The target is a putative thioesterase domain-containing protein.

Target sequence: MNGQQQQRLQAFSQQAITAIPLLQSMDVRFTAFSDYSLRVDMPLAPNINDKNTGFGGSIVALATTAGWAMLQLLMQGLSRDYQVLIVESHIRYLAPVTANCYALASVTESAMCAFYKMLNQRGSGRMTIQTGIEQDGRQLAVFTGTYKVTQRLPG

Starting binder sequence: GKTKAEKAIDALEEIAKGMSNKPAAERLLRIARIFLADDSPKNLKSNLSTVGFILKQLKELKEMYEAVAENPELYKMLS

Computed backbone of the complex, before any changes:
């Protein structure tokens, strides 16, 4: 990811944290975006539970944010005509988060093709995004989010 | 041989190399090629419609589309 792409990602990060104050409290950082993949980092310290491991609510919020942000970044530059809302999600916790962690959200190119076809035909689309929560390369939770993308009305 | 739409995509890809949001433009053009590569007669009209939709979605790509207006076949297809 070159310096210009990094600057765009940082500008998006400032807009997201301003719009969603919980993201600032979680101290999330948008660290890498390419094509159909986004990494969002979350430090452990502000997101601990009463056992000093990762709070399950923060982990869900992190995963939800990663899919949402990836779609926002993919729609960026198309226009401000689209909005992204999560409509369904599922998370499975595999092991405790014991250090700083990150979410990896991704979609396939074929899913993106289907998505653009639906946007063209219906003015809206759905995207199901699988997001892994990882610590040092080990997957500690698995999240699936279904997001609806609709055209924002003018005005 | 290449279709007129494929030739237009080639021209847009060269122009995309100089665009400020080059990664987004190249991503959209790659998806457009996938729809063009599907030569099924059943899907042809729908795929061309989706290609036109994709080419109009990125503001920077739309601006460069105006710069390739000298390619009248692509311009007519997207109008």
């Amino acid at each position: 990811m070159n310096g210009q792409q990094q600057q765009r990602l940082q500008a998006f990060s400032q807009q997201a944290i301003t719009a969603i104050p919980l993201l600032q409290s979680m101290d999330v950082r948008f660290t890498a975006f390419s094509d159909y993949s986004l990494r969002v980092d979350m430090p452990l310290a502000p997101n601990i539970n009463d056992k000093n491991t990762g709070f399950g609510g923060s982990i869900v919020a992190l995963a939800t944010t990663a899919g949402w942000a990836m779609l926002q970044l993919l729609m960026q530059g198309l226009s401000r005509d689209y909005q992204v809302l999560i409509v369904e999600s599922h998370i499975r916790y595999l092991a405790p988060v014991t250090a700083n962690c990150y979410a990896l959200a991704s979609v396939t190119e074929s899913a993106m093709c289907a998505f653009y076809k639906m946007l063209n035909q219906r003015g809206s689309g759905r995207m199901t995004i699988q997001t892994g929560i990882e610590q040092d390369g080990r997957q500690l939770a698995v999240f699936t989010g279904t997001y609806k993308v609709t055209q924002r009305l003018p005005g | 041989g290449k279709t007129k739409a494929e030739k237009a995509i080639d021209a847009l890809e060269e122009i995309a190399k100089g665009m400020s949001n080059k990664p987004a433009a190249e991503r959209l053009l790659r998806i457009a090629r996938i729809f063009l590569a599907d030569d099924s007669p059943k899907n042809l009209k729908s795929n061309l419609s989706t290609v036109g939709f994709i080419l109009k979605q990125l503001k920077e790509l739309k601006e460069m589309y105006e710069a390739v207006a000298e390619n009248p076949e692509l311009y007519k297809m997207l109008s």

Every structure and binding change described here is a computed prediction, not a measurement.

The first mutant is I31M/A69K. In binder helix 2, I31 rests against target C113 and Y116, while A69 in helix 4 has no consistent target contact. In the model, the pair makes the binder stickier toward the target. M31 keeps both contacts and adds target M112, and binder E60 gains a salt bridge with target R80. K69 stays off the interface, so the longer, flexible methionine is the likelier contributor, though neither mutation is tested alone. This mutant becomes the current lead.

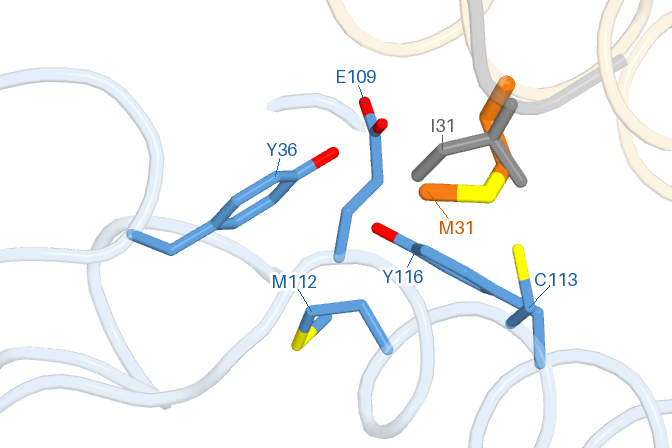
I31M near target M112, C113 and Y116, with the old side chain gray, the new one orange and target residues blue. These views use one predicted model apiece and draw its polar contacts as dashes; the description keeps to bonds found in a majority of the models.

R27V/F53G/E60Q alters three patches. Binder R27 lies against target D35, Y36 and L74, F53 against target L119 and N120, and E60 bonds with target S79 and R80. The predicted binding is much weaker than the current lead's. No reliable bound arrangement emerges, so new contacts cannot be read, but removing two large side chains plausibly strips away too much contact surface.

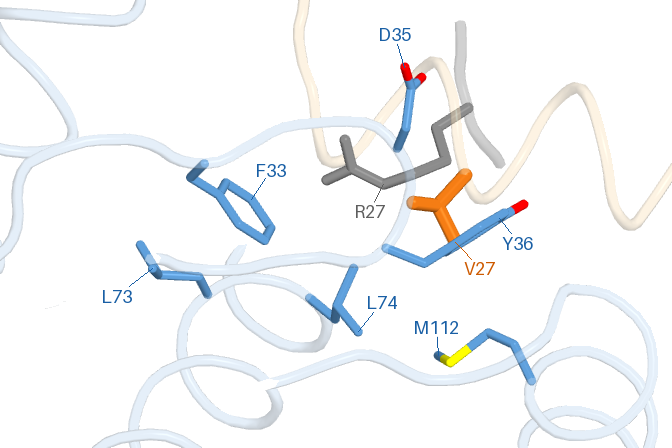
R27V beside target D35, Y36 and L74.

T50N/F53G/E60D revisits F53 and E60 and also changes T50, which meets target Y116 and K117 from binder helix 3. According to the prediction, this binder is far worse at holding the target. It docks differently, with N50 at target L78 and S79, G53 grazing target G77, and D60 near the like-charged target D35. Losing the phenyl ring may remove an anchor for helix 3.

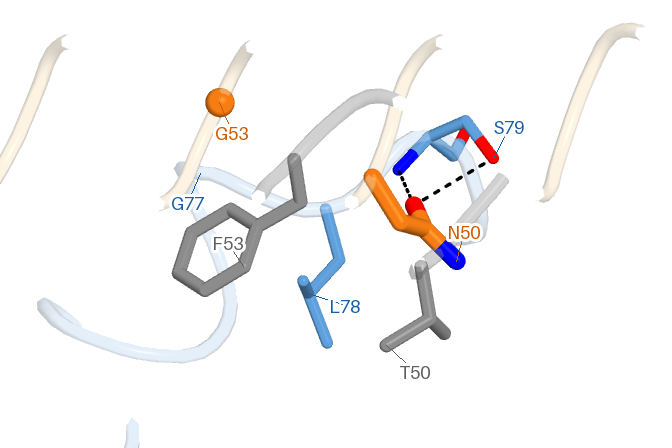
T50N and F53G near target G77, L78 and S79, with the old binder overlaid on the new pose.

M31W/F53H replaces the methionine against target M112, C113 and Y116 and the phenylalanine against target L119 and N120. The pair pushes predicted binding sharply downward, and the model cannot place the binder with confidence. Tryptophan may be too bulky for its site, and histidine may be too polar to cover the target's leucine.

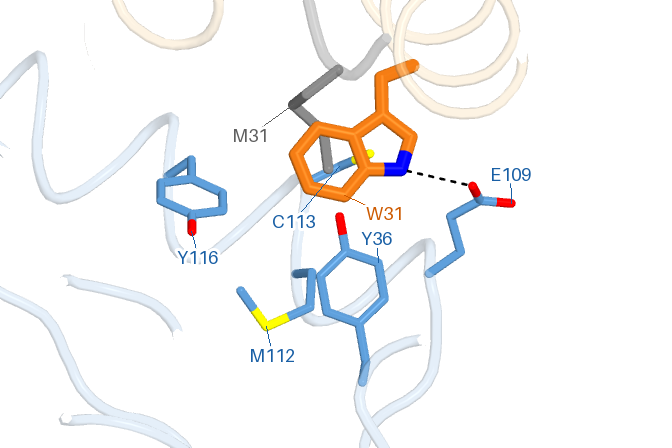
M31W among target Y36, M112, C113 and Y116.

In M19Q/Q57E, binder M19 is a loop residue with no regular partner, whereas Q57, at the end of helix 3, touches target L78 and hydrogen-bonds with target S79, R80 and Y82. Computed affinity declines steeply from the current lead. E57 keeps target L78 and S79 but loses the other two, and binder E60 loses its salt bridge. Glutamate lacks glutamine's side-chain hydrogen-bond donor, which may unsettle this polar network.

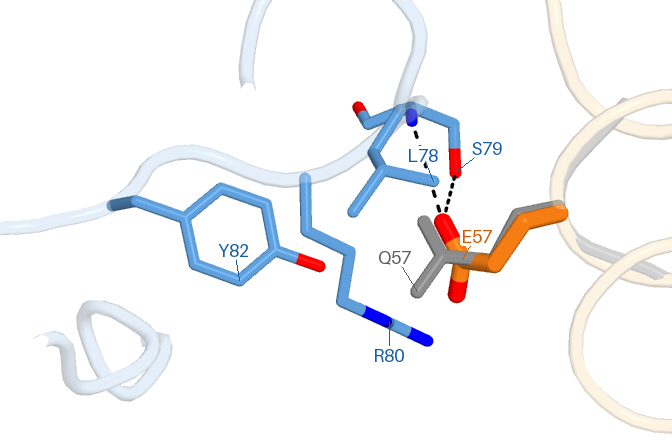
Q57E beside target L78, S79, R80 and Y82.

Next comes L28D/E60K/L61F. L28 in binder helix 2 nestles against target G77, L78 and Y116, while loop residues E60 and L61 meet target R80 and S79. With these mutations present, the binder's hold is expected to loosen. K60 pairs with target D81 and F61 finds target Q76, but D28 only brushes target Y116. A short, charged side chain is probably a poor substitute for leucine on this nonpolar patch.

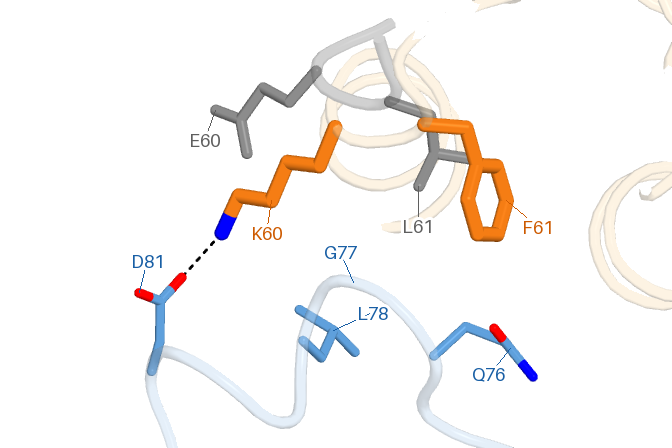
E60K and L61F near target Q76 and D81, with the old binder overlaid on the new pose.

N21E/P23T/L28A changes that leucine again, along with binder N21, which hydrogen-bonds to target R8, and P23, which touches target Q5. The modelled binder becomes much less sticky. E21 forms a salt bridge with target R8, but T23 hardly reaches the target and A28 has no lasting contact. The new charge pair apparently cannot make up for the lost packing.

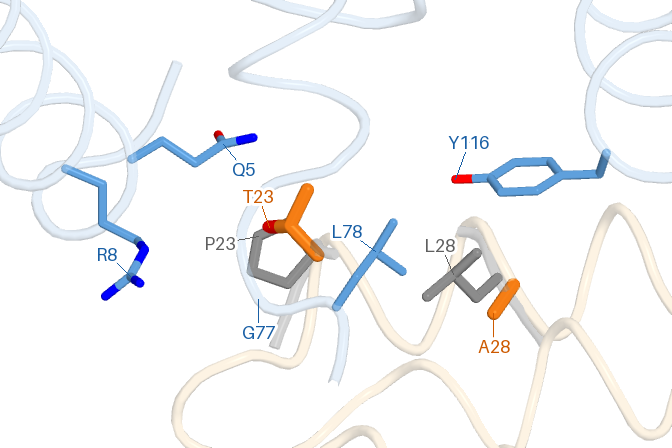
L28A and P23T with target Q5, G77, L78 and Y116.

M31V/F35I/E60D shrinks three side chains: M31 on target M112, C113 and Y116, F35 on target C113 and K117, and E60 on target S79 and R80. The prediction calls binding improved over the current lead. V31 touches target E109 and C113, I35 keeps target C113, and D60 leaves the interface. The binder shifts, bringing I54 onto target Y116, L58 onto target L78, and the Q57 backbone into a hydrogen bond with the backbone of target S79. Smaller residues on helix 2 may let helix 3 settle closer, outweighing the lost salt bridge. All three mutations are carried forward.

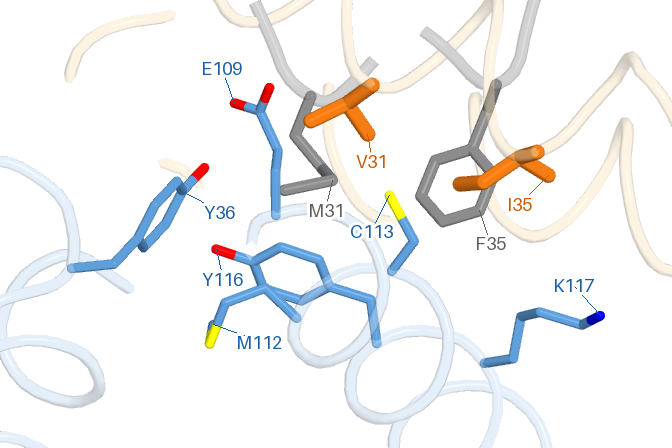
M31V and F35I facing target E109, C113, Y116 and K117.

V31M/L58V changes the valine against target E109 and C113 and the loop leucine against target L78. The prediction is that the binder holds the target better. M31 adds target Y116, V58 retains target L78, and binder I34 gains target S110. Methionine's reach seems useful in the shifted pose too, suggesting that valine at position 31 was not the source of the previous gain. The two mutations are not tested separately, and both enter the current lead.

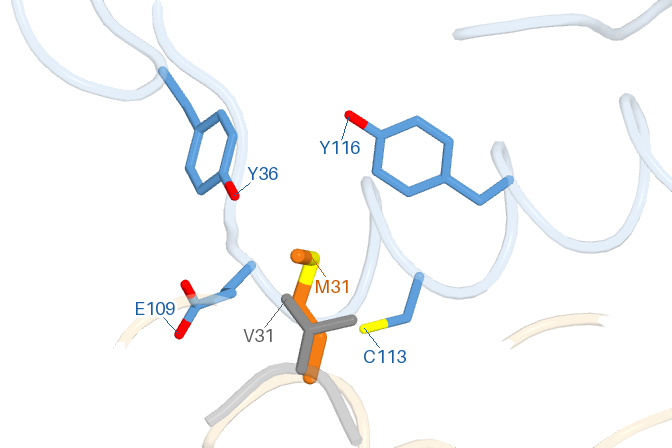
V31M beside target Y36, E109, C113 and Y116.

In I35K/K59F, binder I35 starts against target C113, while loop residue K59 lies along target G77 and L78 and hydrogen-bonds to the target backbone at Q76 and G77. These mutations drive modelled binding far downward. K35 still touches target C113, but F59 has no stable contact, and helix 2 loses several interactions. Likely costs are the released loop and a charge placed at a site that suits nonpolar residues.

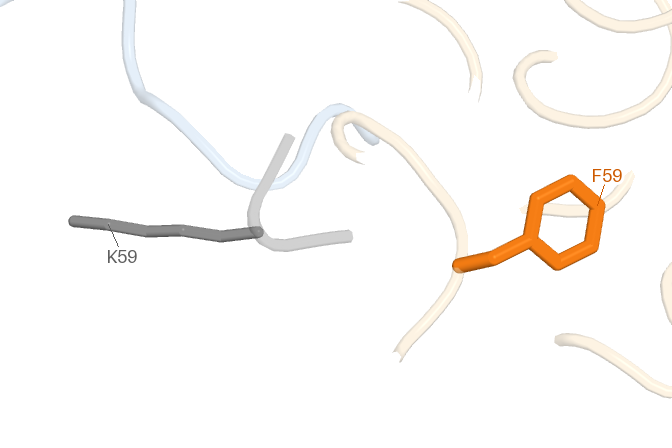
K59F, with the old binder overlaid on the new pose.

R27H/I35K combines the same change opposite target C113 with replacement of binder R27, now salt-bridged to target D35. Predicted affinity falls well below the current lead's, and no dependable pose is found. Histidine is shorter than arginine and mostly neutral, so it probably cannot keep the salt bridge, while lysine may again be unsuitable at position 35.

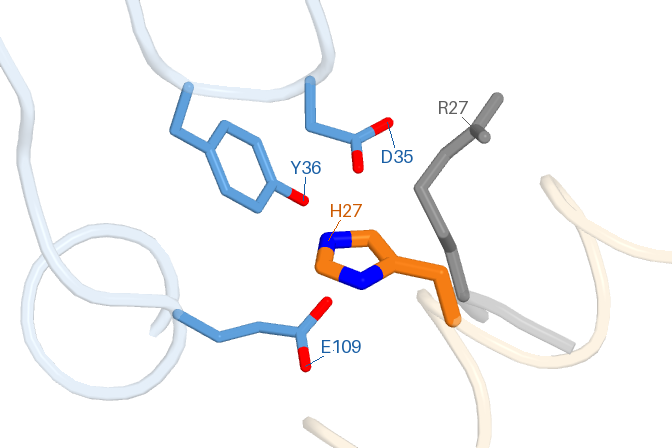
R27H near target D35, Y36 and E109, with the mutant overlaid on the earlier design's pose.

F53V/V58Y/K59E alters the ring on target L119 and N120, the valine on target L78, and the lysine along target Q76 to L78. Given these changes, the binder's grip is expected to loosen greatly. Y58 makes broad contact, including hydrogen bonds to target L74 and Y116, but V53 and E59 only skim the surface. The tyrosine's added contacts seemingly cannot replace two anchors.

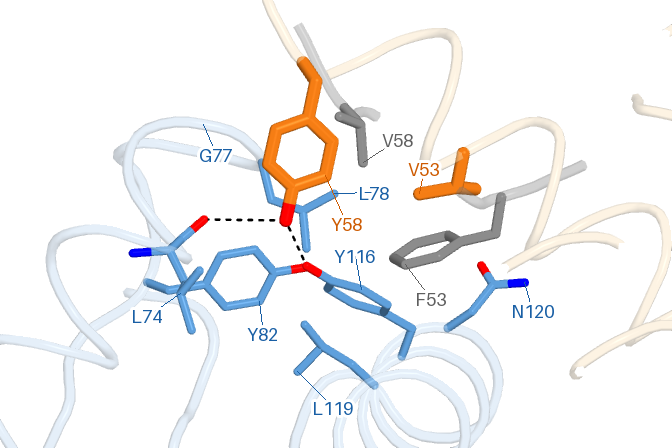
V58Y and F53V among target L74, L78, Y116, L119 and N120.

I35L/Q57F/V58L exchanges the aliphatic residues facing target C113 and L78 and replaces Q57, which bonds to target S79 and R80. The binder is predicted to be about as sticky as before. Both leucines keep their predecessors' contacts. F57 loses the hydrogen bond to target R80 but preserves the backbone bonds to target S79, which may explain why so different a side chain is tolerated. The current lead stays.

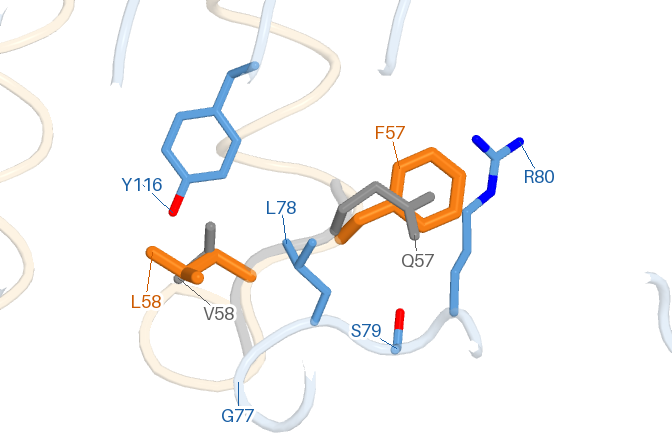
Q57F and V58L beside target L78, S79 and R80.

Q57K/K59P changes two binder residues that hydrogen-bond along the target loop around G77 and S79. The computed verdict is weaker binding than the current lead's. K57 touches target L78 and P59 touches target Q76 and G77, but neither makes hydrogen bonds to the target. Proline has no backbone NH to donate and restricts the chain's shape, so it may disrupt the pairing.

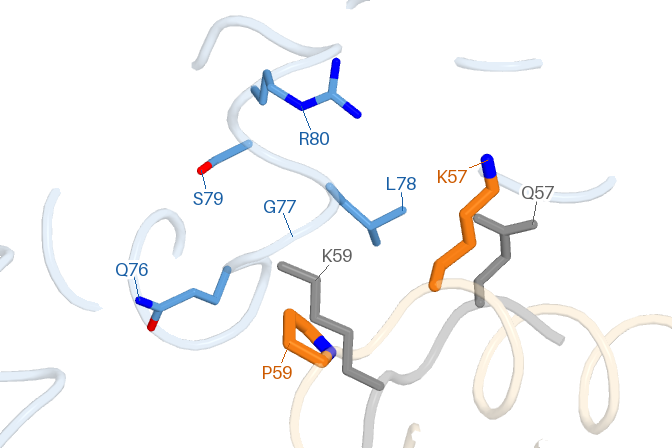
K59P and Q57K along target Q76 through R80.

V58A/K59R trims the valine on target L78 and swaps the lysine along target Q76 to L78 for another positive residue. According to the model, the binder is no better or worse at holding the target. A58 makes only glancing contact, while R59 keeps lysine's interactions and adds a hydrogen bond to the backbone of target L78. Arginine appears to supply the same reach and hydrogen-bond donors, although a gain there could mask a loss at position 58. Neither mutation is kept.

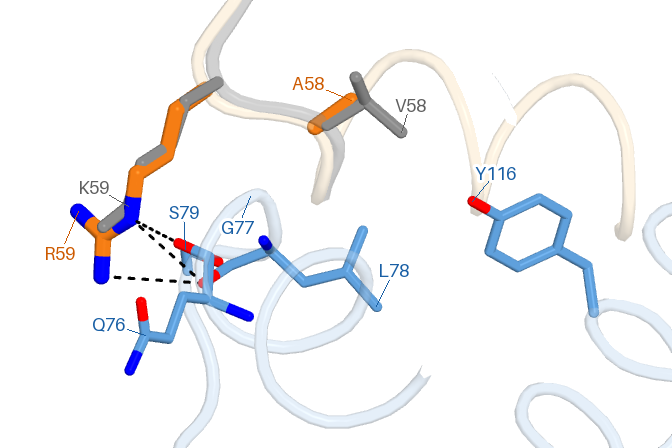
K59R and V58A near target Q76, G77 and L78.

T50Q/I54W enlarges two residues of binder helix 3. T50 sits against target Y116 and K117 and hydrogen-bonds to target N120, and I54 also leans on target Y116. Together the mutations send predicted binding steeply down. Q50 bonds to the backbone of target C113 and W54 stays on target Y116, but binder positions 47, 49 and 50 lose their hydrogen bonds to target K117 or N120. The extra bulk may lever the helix out of position.

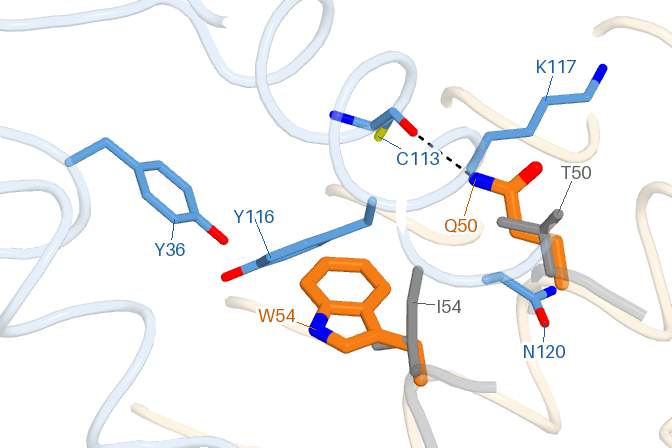
T50Q and I54W facing target C113, Y116, K117 and N120.

F53R/I54R/K56E changes the same helix, where F53 covers target L119 and N120, I54 meets target Y116, and K56 just reaches target S79. Modelled affinity shows a large decline from the current lead. The binder's placement is too uncertain to give contacts, but two adjacent arginines probably make a poor replacement for a hydrophobic surface.

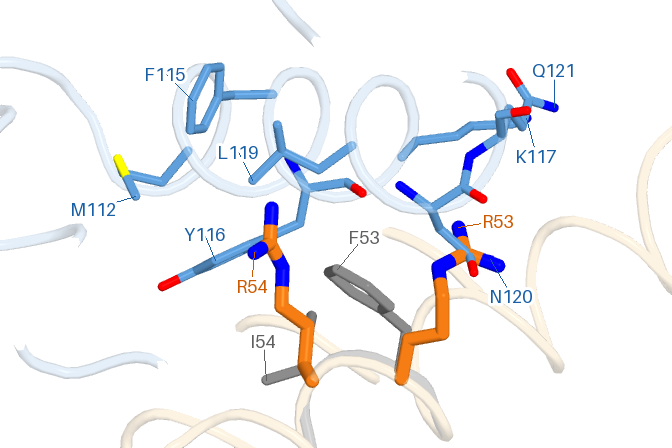
F53R and I54R near target Y116, L119 and N120, with the mutant overlaid on the earlier design's pose.

I35V/K59I shortens the residue on target C113 and replaces the lysine bonded to target Q76 and G77. With this pair in place, the hold is predicted to slacken considerably. V35 keeps its contact, but I59 disengages and binder Q57 loses its backbone bonds to target S79. As with phenylalanine, a hydrophobic residue at position 59 seems unable to keep the loop seated.

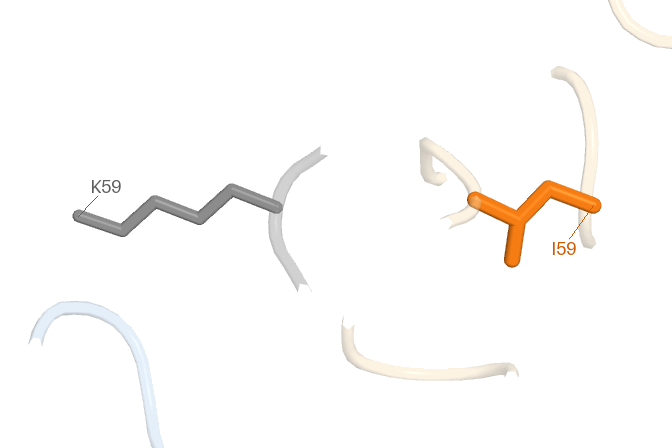
K59I, with the old binder overlaid on the new pose.

T50H/Q57L replaces the threonine at target Y116, K117 and N120 and the glutamine at target S79 and R80. In the prediction, the binder is neither more nor less sticky. H50 still hydrogen-bonds to target N120, and L57 keeps the backbone bonds to target S79 while touching target L78, R80 and Y116. Preserving those bonds may be why the swaps are tolerated. The current lead is retained.

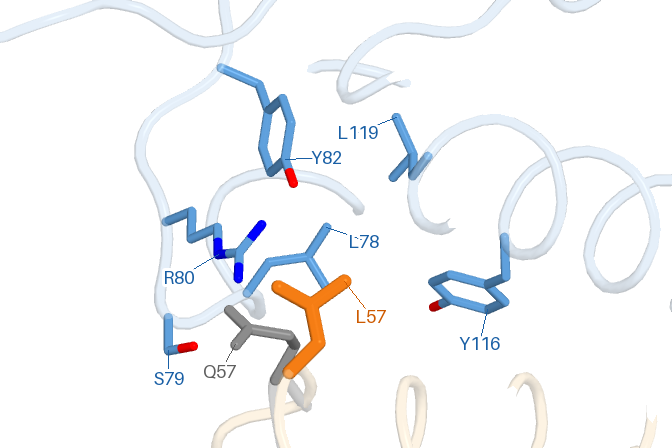
Q57L among target L78, S79, R80 and Y116.

The best design of the series is the starting binder with I31M/F35I/L58V/E60D/A69K. It is predicted to bind far better than the start, and its interface is modelled with confidence.

Final binder sequence: GKTKAEKAIDALEEIAKGMSNKPAAERLLRMARIILADDSPKNLKSNLSTVGFILKQVKDLKEMYEAVKENPELYKMLS

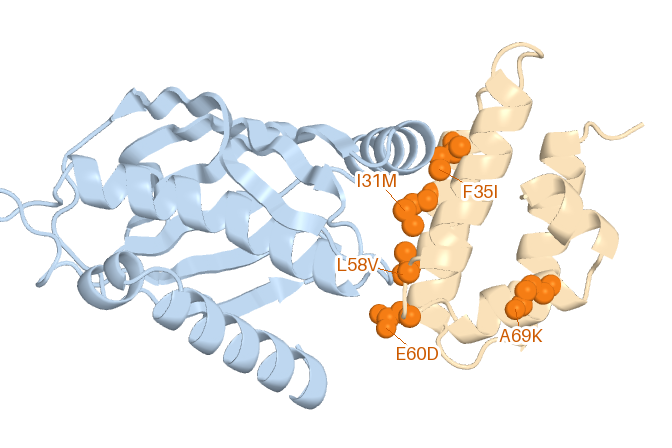
The final complex, with the target pale blue, the binder pale orange and the side chains that differ from the start as orange spheres.

The predictions favor a binder that lays hydrophobic side chains along the target helix from E109 to N120 and pairs its backbone with target G77 and S79. Because mutations come in groups, the preferences at single positions are inferences. On binder helix 2, they point to flexible methionine at 31 and medium aliphatic residues at 34 and 35 around target C113, with leucine retained at 28. Binder R27 and R30 border this patch with salt bridges to target D35 and E109.

On binder helix 3, the predictions favor phenylalanine at 53 against target L119, isoleucine at 54 against target Y116, and a residue at 50 that hydrogen-bonds to target N120, such as threonine or histidine. Binder position 57 accepts glutamine, leucine or phenylalanine while its backbone bonds survive. In the following loop, a modest aliphatic residue suits 58, and lysine or arginine suits 59.

The changes to avoid are those seen in mutants with weaker predicted binding: replacing binder F53, putting tryptophan at 31 or 54, introducing charge at 28, 35, 54 or 57, and placing proline or a hydrophobic or acidic residue at 59.